The site considered here, on 1,4-dihydroxy-6-naphtoate synthase from Verrucomicrobiota, posed a problem of mixed chemistry. Aromatic and aliphatic side chains lay among acidic and basic ones, across both helices and loops. A binder for such a surface has to cover the nonpolar patches while compensating the polar groups that it deprives of water.

Target sequence: MKFAITPCPNDTFSYGALVSGRIKSDFEFEFLDIEELNLAAESGKYPLTKLSFPAYLKNAARYELMDAGAALGLGTGPVLVVRKGEKFDPSKPVLVPGMNTTAAMLLKFYAGAGLDLRPAHFRGISSAVARGEADAGVLIHEGRFVFSGEGLELAADLGGFWTERTRLPVPLGCICVRRDCARLRESAESLIRESISAAFADPDSVMGFVREKAQHLDGGVLRKHIYAFVNDYSMDISRIRGELLDGLARCAL

The starting design was a 64-residue minibinder: MAARELKRNFDWLVDDGDEDDFDFFVRQFKFFLSRGMSDDEIREVLRYARRRNRRVARRLERAL

In silico complex, binder last:
Amino acid sequence: MKFAITPCPNDTFSYGALVSGRIKSDFEFEFLDIEELNLAAESGKYPLTKLSFPAYLKNAARYELMDAGAALGLGTGPVLVVRKGEKFDPSKPVLVPGMNTTAAMLLKFYAGAGLDLRPAHFRGISSAVARGEADAGVLIHEGRFVFSGEGLELAADLGGFWTERTRLPVPLGCICVRRDCARLRESAESLIRESISAAFADPDSVMGFVREKAQHLDGGVLRKHIYAFVNDYSMDISRIRGELLDGLARCAL
Amino acid sequence: MAARELKRNFDWLVDDGDEDDFDFFVRQFKFFLSRGMSDDEIREVLRYARRRNRRVARRLERAL
């Protein structure tokens, strides 16, 4: 059974024990960036897949949201950046890591409708802003931890703005099962929980794989990414699931 | 869930963390406070923090 995830540290940490076969499963992992996964969901390409929460909502007729494997930010999330000394100008184009991402949704929630959003690969946004190819961009994943060293500064904490307004964790990513495979949901949730638990119990057992997939990052940034986005909500969102989906439906509109 | 999460992240902060990680931990704690942490949970975390590292725990208490 194909299970499509990202190569980012929160996913490679969470699923490393399953990828290595230390925990036995029938999963065949594929690694794509989050917007590629969001687009693939429109045709139901993967039976198990990571999605941005807005992409799940768009594809809920085809996919069930699982209670295990979510990436919810606890007081942190995507950031809007500009060059040091400059101000955000909402009349100018803004780079986003994909039109179907939580980052794009949060920017619209923060700055309103009418923005000129331009999709770009998430790793290229900070350098594009620094070079003057755009005046502003939204950083996700590890980029939020390193942008000040690239001549950029924070224009808005989009994750913080969301949590301030909704009192909810930042709904970054989730794991979904295609409805024709939904009979396997409970066993998949159990394996996901086992893998995350194994990683927290012995982080060194998965950190080699984490570094392999993120060779451009230093160990401190890897740990920040993991602890920002892998937490007890990654084990189970059932207690806040209703609130979270209601908040997304109301605030994303 | 709040107490377990905060205790795990406090261990990471004390063992390997830097100044940015302290600020991040305080934001996490404030997030859980905003979600309605019970007084018992708050006390449990603060007692754990004092046992683990008294200096960082005092700093945390001042930041809250």

All structures, and the effect of every substitution, were computational predictions rather than measurements. The binder faced the target mainly with its first two helices. Each mutant was made from, and compared with, the parent sequence, meaning the best design up to that point.

## Mutant 1: R35→W

With R35→W, in binder helix 2, predicted affinity decreased. The arginine had formed a salt bridge with target E243 and a hydrogen bond to the backbone of target R167. Tryptophan instead lay against target T163, L168 and P169. Elsewhere, binder W12 gained nonpolar contacts and binder D18 lost its salt bridge. The added packing apparently did not repay the lost polar interactions.

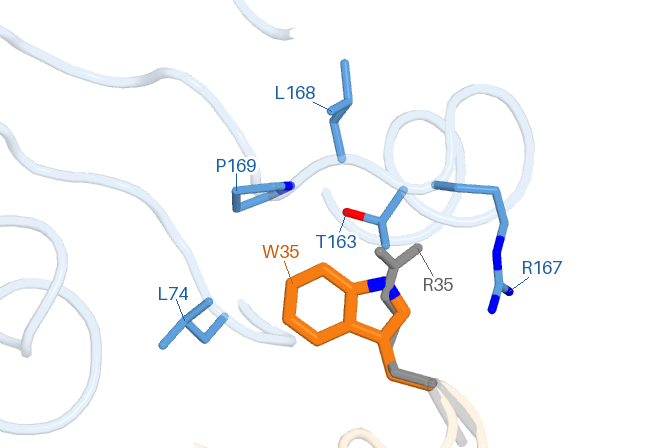
R35→W near target L74, T163 and R167 to P169, with the old binder laid onto the new pose (old side chain gray, new orange, target residues blue). Only one of the repeated predictions is pictured each time, with dashes for its possible hydrogen bonds; some don't hold up in repeat predictions, and the text doesn't count them.

## Mutant 2: R35→L

The substitution R35→L also reduced predicted binding. Leucine rested against target R167 but could neither bond to its backbone nor pair with target E243. Since both a large and a smaller hydrophobic residue fell short, the position probably depended on arginine's charged, hydrogen-donating tip. R35 was retained.

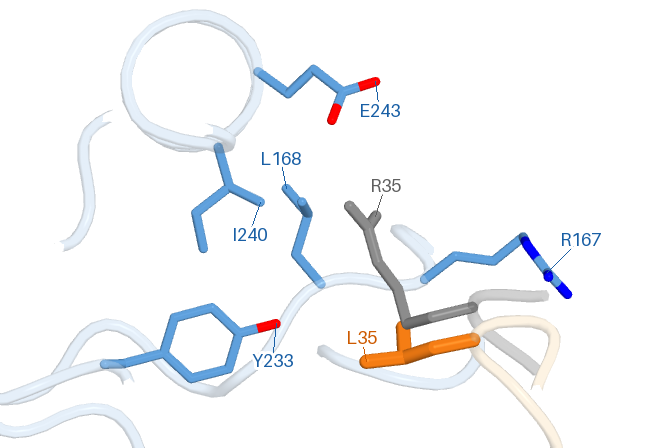
R35→L among target R167, L168, Y233, I240 and E243.

## Mutant 3: D18→Q

D18→Q, in the loop between binder helices 1 and 2, left predicted binding unchanged and was not kept. The salt bridge to target K224 disappeared, and glutamine found no lasting partner. That bridge may have been worth little, as is common for exposed ion pairs, or a new one between binder R27 and target D157 may have compensated.

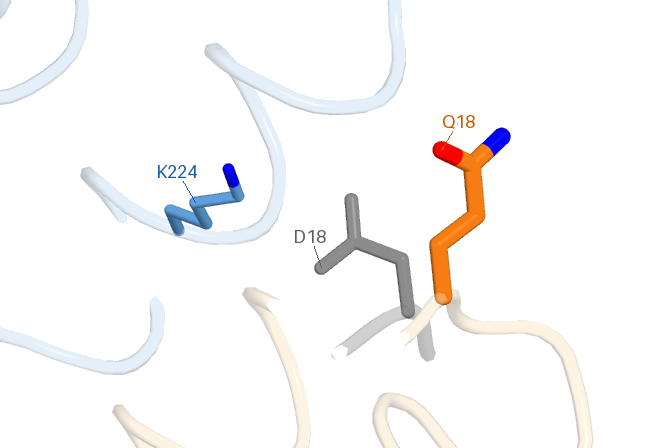
D18→Q beside target K224.

## Mutant 4: E5→M

In binder helix 1, E5→M was computed to be neutral, so the parent sequence stood. Glutamate had hydrogen-bonded to the backbone of target D232 while holding its negative charge near that residue's own. Methionine preserved the packing against target L74, N231 and D232, but removed both the repulsion and the bond, changes that plausibly cancelled.

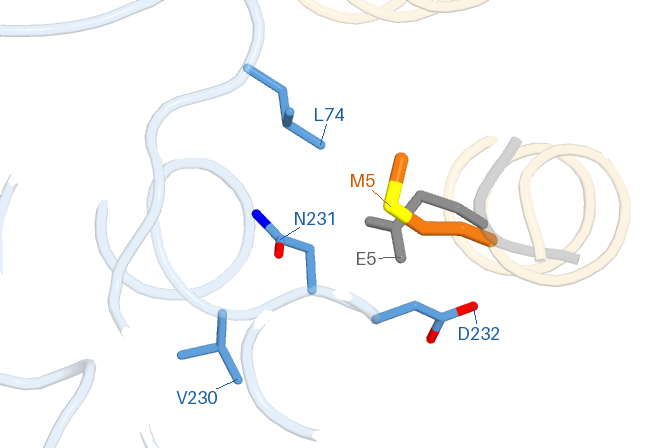
E5→M with target L74, V230, N231 and D232.

## Mutant 5: E5→N

With E5→N, predicted affinity increased, and this mutant became the parent sequence. The shorter asparagine no longer reached target L74 or N231, but still touched target D232 and bonded to its backbone. Comparison with methionine suggested why this helped: a neutral amide could shed the unwelcome charge without giving up the hydrogen bond.

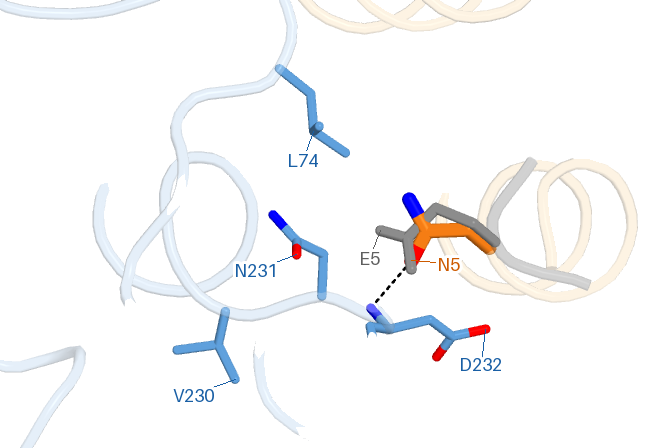
E5→N with target L74, V230, N231 and D232.

## Mutant 6: F31→Y

F31→Y, in binder helix 2, sharply reduced predicted binding and was discarded. Phenylalanine had nestled among target L74, T163, L168, P169 and Y233. Tyrosine gained a hydrogen bond to target Y233 but lost touch with L168. Burying a hydroxyl costs both space and hydration, and in this largely nonpolar patch the new bond probably could not cover that cost.

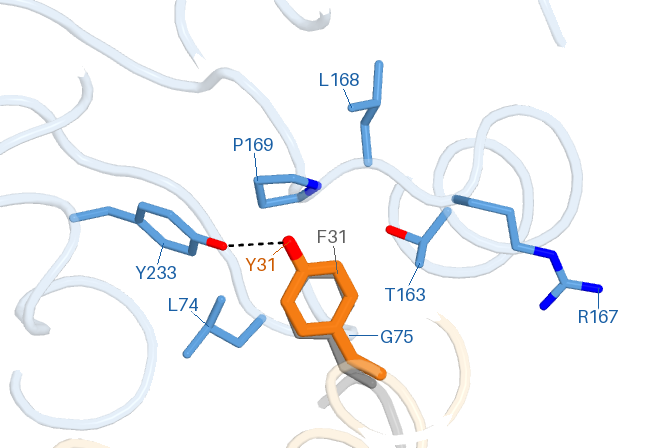
F31→Y amid target L74, T163, L168, P169 and Y233.

## Mutant 7: D21→Q

Predicted binding was unchanged by D21→Q in binder helix 2, and the aspartate stayed. In the parent sequence it had leaned against target K224, whereas glutamine only grazed target R223. Binder W12 and L13 picked up contacts with target P203 and Y227, respectively, perhaps offsetting a small loss.

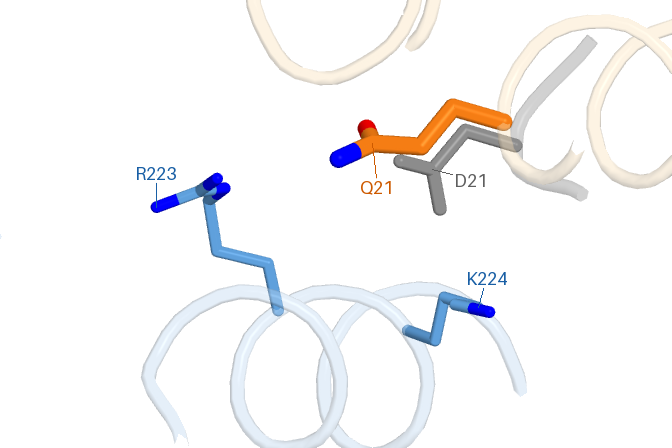
D21→Q near target R223 and K224.

## Mutant 8: N5→L

Back in binder helix 1, N5→L was computed to be strongly unfavorable, so N5 remained. Leucine touched only target N231, giving up both the backbone hydrogen bond and the packing at target D232. The flexible methionine had at least kept that packing, suggesting that branched leucine was a poor match in shape as well as polarity.

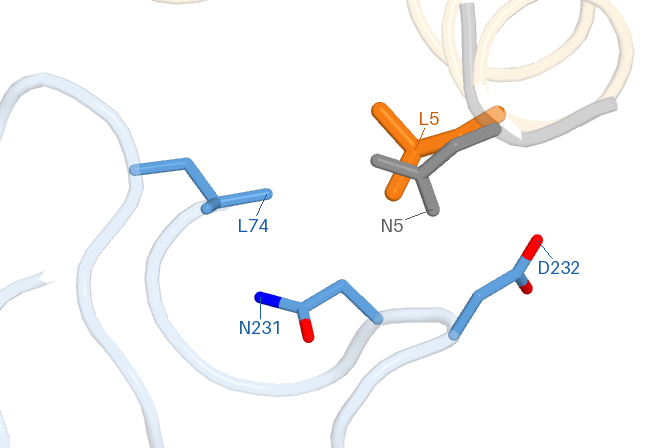
N5→L beside target L74, N231 and D232.

## Mutant 9: Q28→V

Q28→V, in binder helix 2, decreased predicted affinity and was dropped. Glutamine had lain against target L74 and hydrogen-bonded to the backbone of target Y227. Valine touched both residues but had no polar group to make the bond. That loss was a likely cause, and valine's low helix propensity may have contributed.

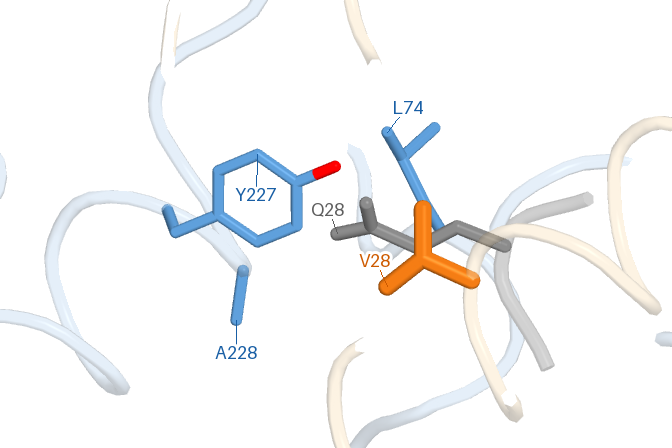
Q28→V with target L74, Y227 and A228.

## Mutant 10: R8→L

With R8→L, in binder helix 1, predicted affinity decreased steeply. Arginine had combined packing against target F200 with a salt bridge to target D232. Leucine could not supply the charge, but the mutant could not be placed reliably on the target, leaving no new contacts to interpret. It was not carried forward.

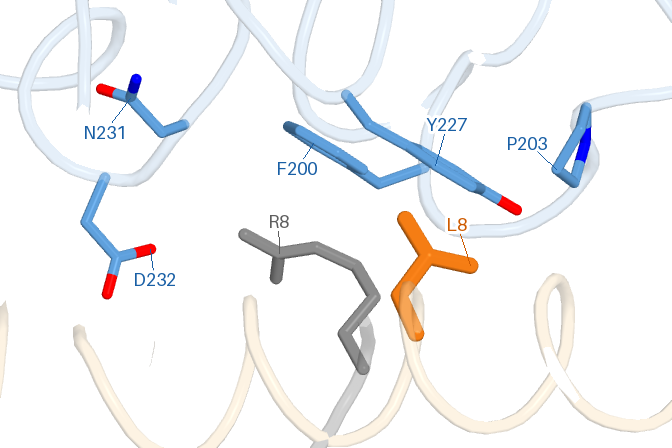
R8→L with target F200, P203, Y227, N231 and D232.

## Mutant 11: G17→W

The binder loop substitution G17→W made no appreciable difference to predicted binding and was not adopted. Neither glycine nor tryptophan engaged the target consistently, and contacts elsewhere shifted in both directions. A large side chain seemed to offer little without a surface to settle against.

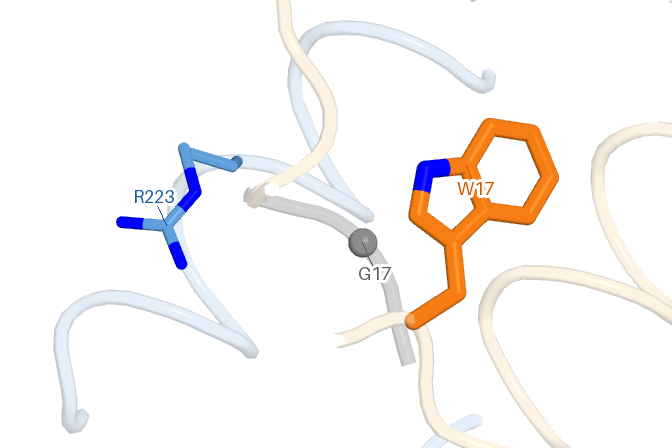
G17→W with target R223.

## Mutant 12: R8→M

R8→M greatly reduced predicted binding, and again the modelled complex was too uncertain to read. Methionine is long and flexible like arginine, and might have suited target F200, but it cannot form an ion pair with target D232. Together with leucine, it suggested that hydrophobic bulk alone was insufficient here. R8 stayed.

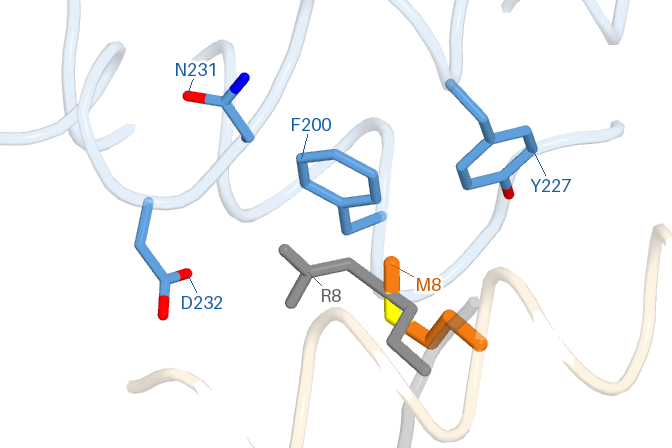
R8→M with target F200, Y227, N231 and D232.

## Mutant 13: F24→E

F24→E, in binder helix 2, improved predicted binding and entered the parent sequence. The phenylalanine had contacted target T76, Y227 and A228 in the starting design, but by this stage it merely brushed T76. Glutamate formed a hydrogen bond with that threonine. An underused aromatic ring was apparently worth less than a polar group with a specific partner.

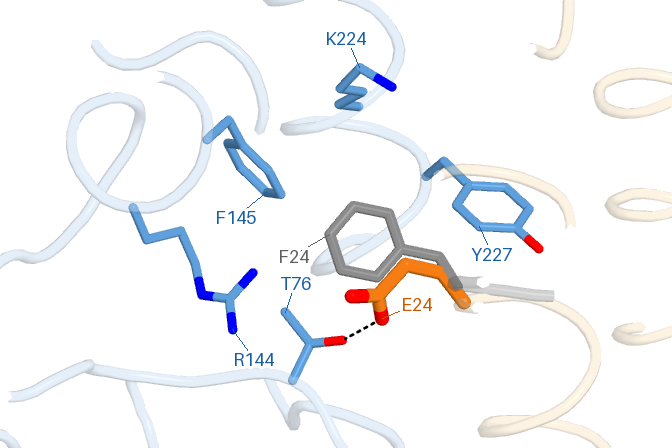
F24→E among target T76, R144, F145, K224 and Y227.

## Mutant 14: A2→P

At the start of binder helix 1, A2→P was computed to be neutral and was set aside. Neither residue made sustained contact with the target. Proline usually disrupts helices but is often tolerated in their first turn, which may explain the absence of a penalty.

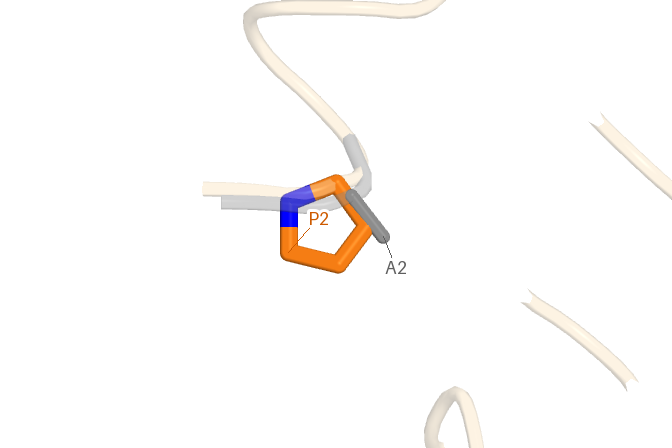
A2→P, with no target residue close enough to be drawn.

## Mutant 15: M1→I

Predicted affinity decreased with M1→I at the binder's N-terminus, so methionine was retained. It had lain across target D232 and Y233, while isoleucine scarcely reached D232. Binder W12, L13 and D21 gained contacts, but these seemingly did not make up for the loss of the longer, unbranched side chain.

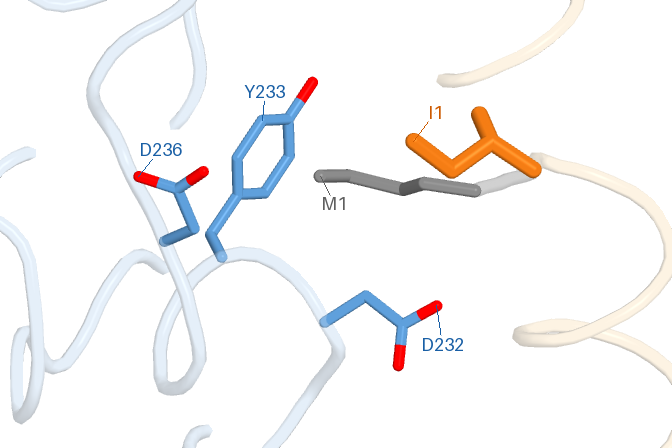
M1→I near target D232, Y233 and D236.

## Mutant 16: F32→Y

F32→Y, in binder helix 2, was computed to be favorable and was kept. The ring still met target L74, and the added hydroxyl hydrogen-bonded to target D232. Meanwhile, D232 lost its backbone bond with binder N5 and its salt bridge with binder R8, and binder M1 parted from target Y233. Tyrosine may have taken over as the aspartate's partner, although the contacts alone did not explain the net gain.

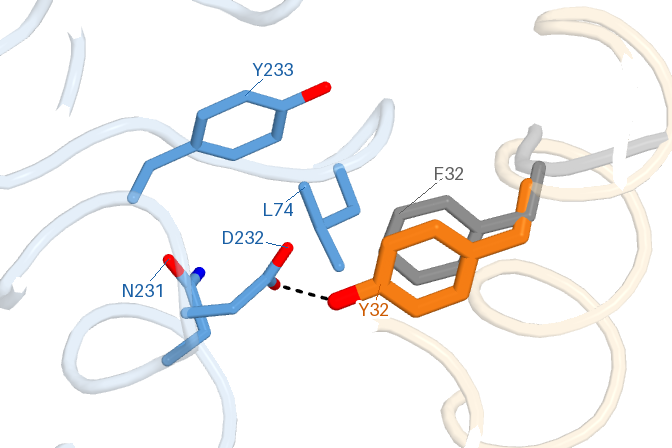
F32→Y with target L74, N231, D232 and Y233.

## The resulting design

The best design carried E5→N, F24→E and F32→Y. Its predicted binding was greatly improved over the start, and its interface was modelled with confidence.

Final sequence: MAARNLKRNFDWLVDDGDEDDFDEFVRQFKFYLSRGMSDDEIREVLRYARRRNRRVARRLERAL

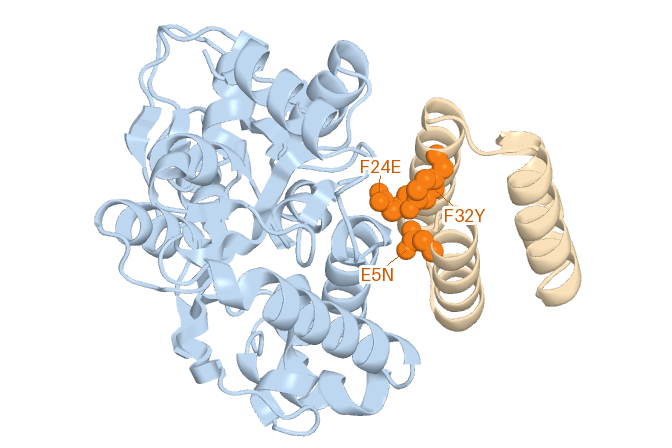
The whole final complex, with the target pale blue, the binder pale orange and the side chains that differ from the start as orange spheres.

## What this target wanted from a binder

The predictions favored a nonpolar center bordered by well-matched polar groups. Binder F31 covered the target patch around L74, L168 and P169, while binder Q28 and Y32 each combined packing on L74 with a hydrogen bond nearby. Tyrosine was preferred at binder position 32, where its hydroxyl reached target D232, but was strongly disfavored at position 31. Binder W12, never varied, rested against target P203, R223 and Y227.

Around this center, the predictions favored arginine at binder position 35, facing target E243 and the R167 backbone, and glutamate at position 24, facing target T76. They also preferred a small neutral amide at binder position 5, arginine at 8 and methionine over isoleucine at 1, although all were tested before Y32 rearranged the contacts near target D232. In the final model, binder N5 lay against target N231 and binder R8 against target F200.

The substitutions tried at binder positions 2, 17, 18 and 21 made little predicted difference. The main thing to avoid was exchanging a well-partnered polar side chain for a hydrophobic one, which reduced predicted binding at binder N5, R8, Q28 and R35.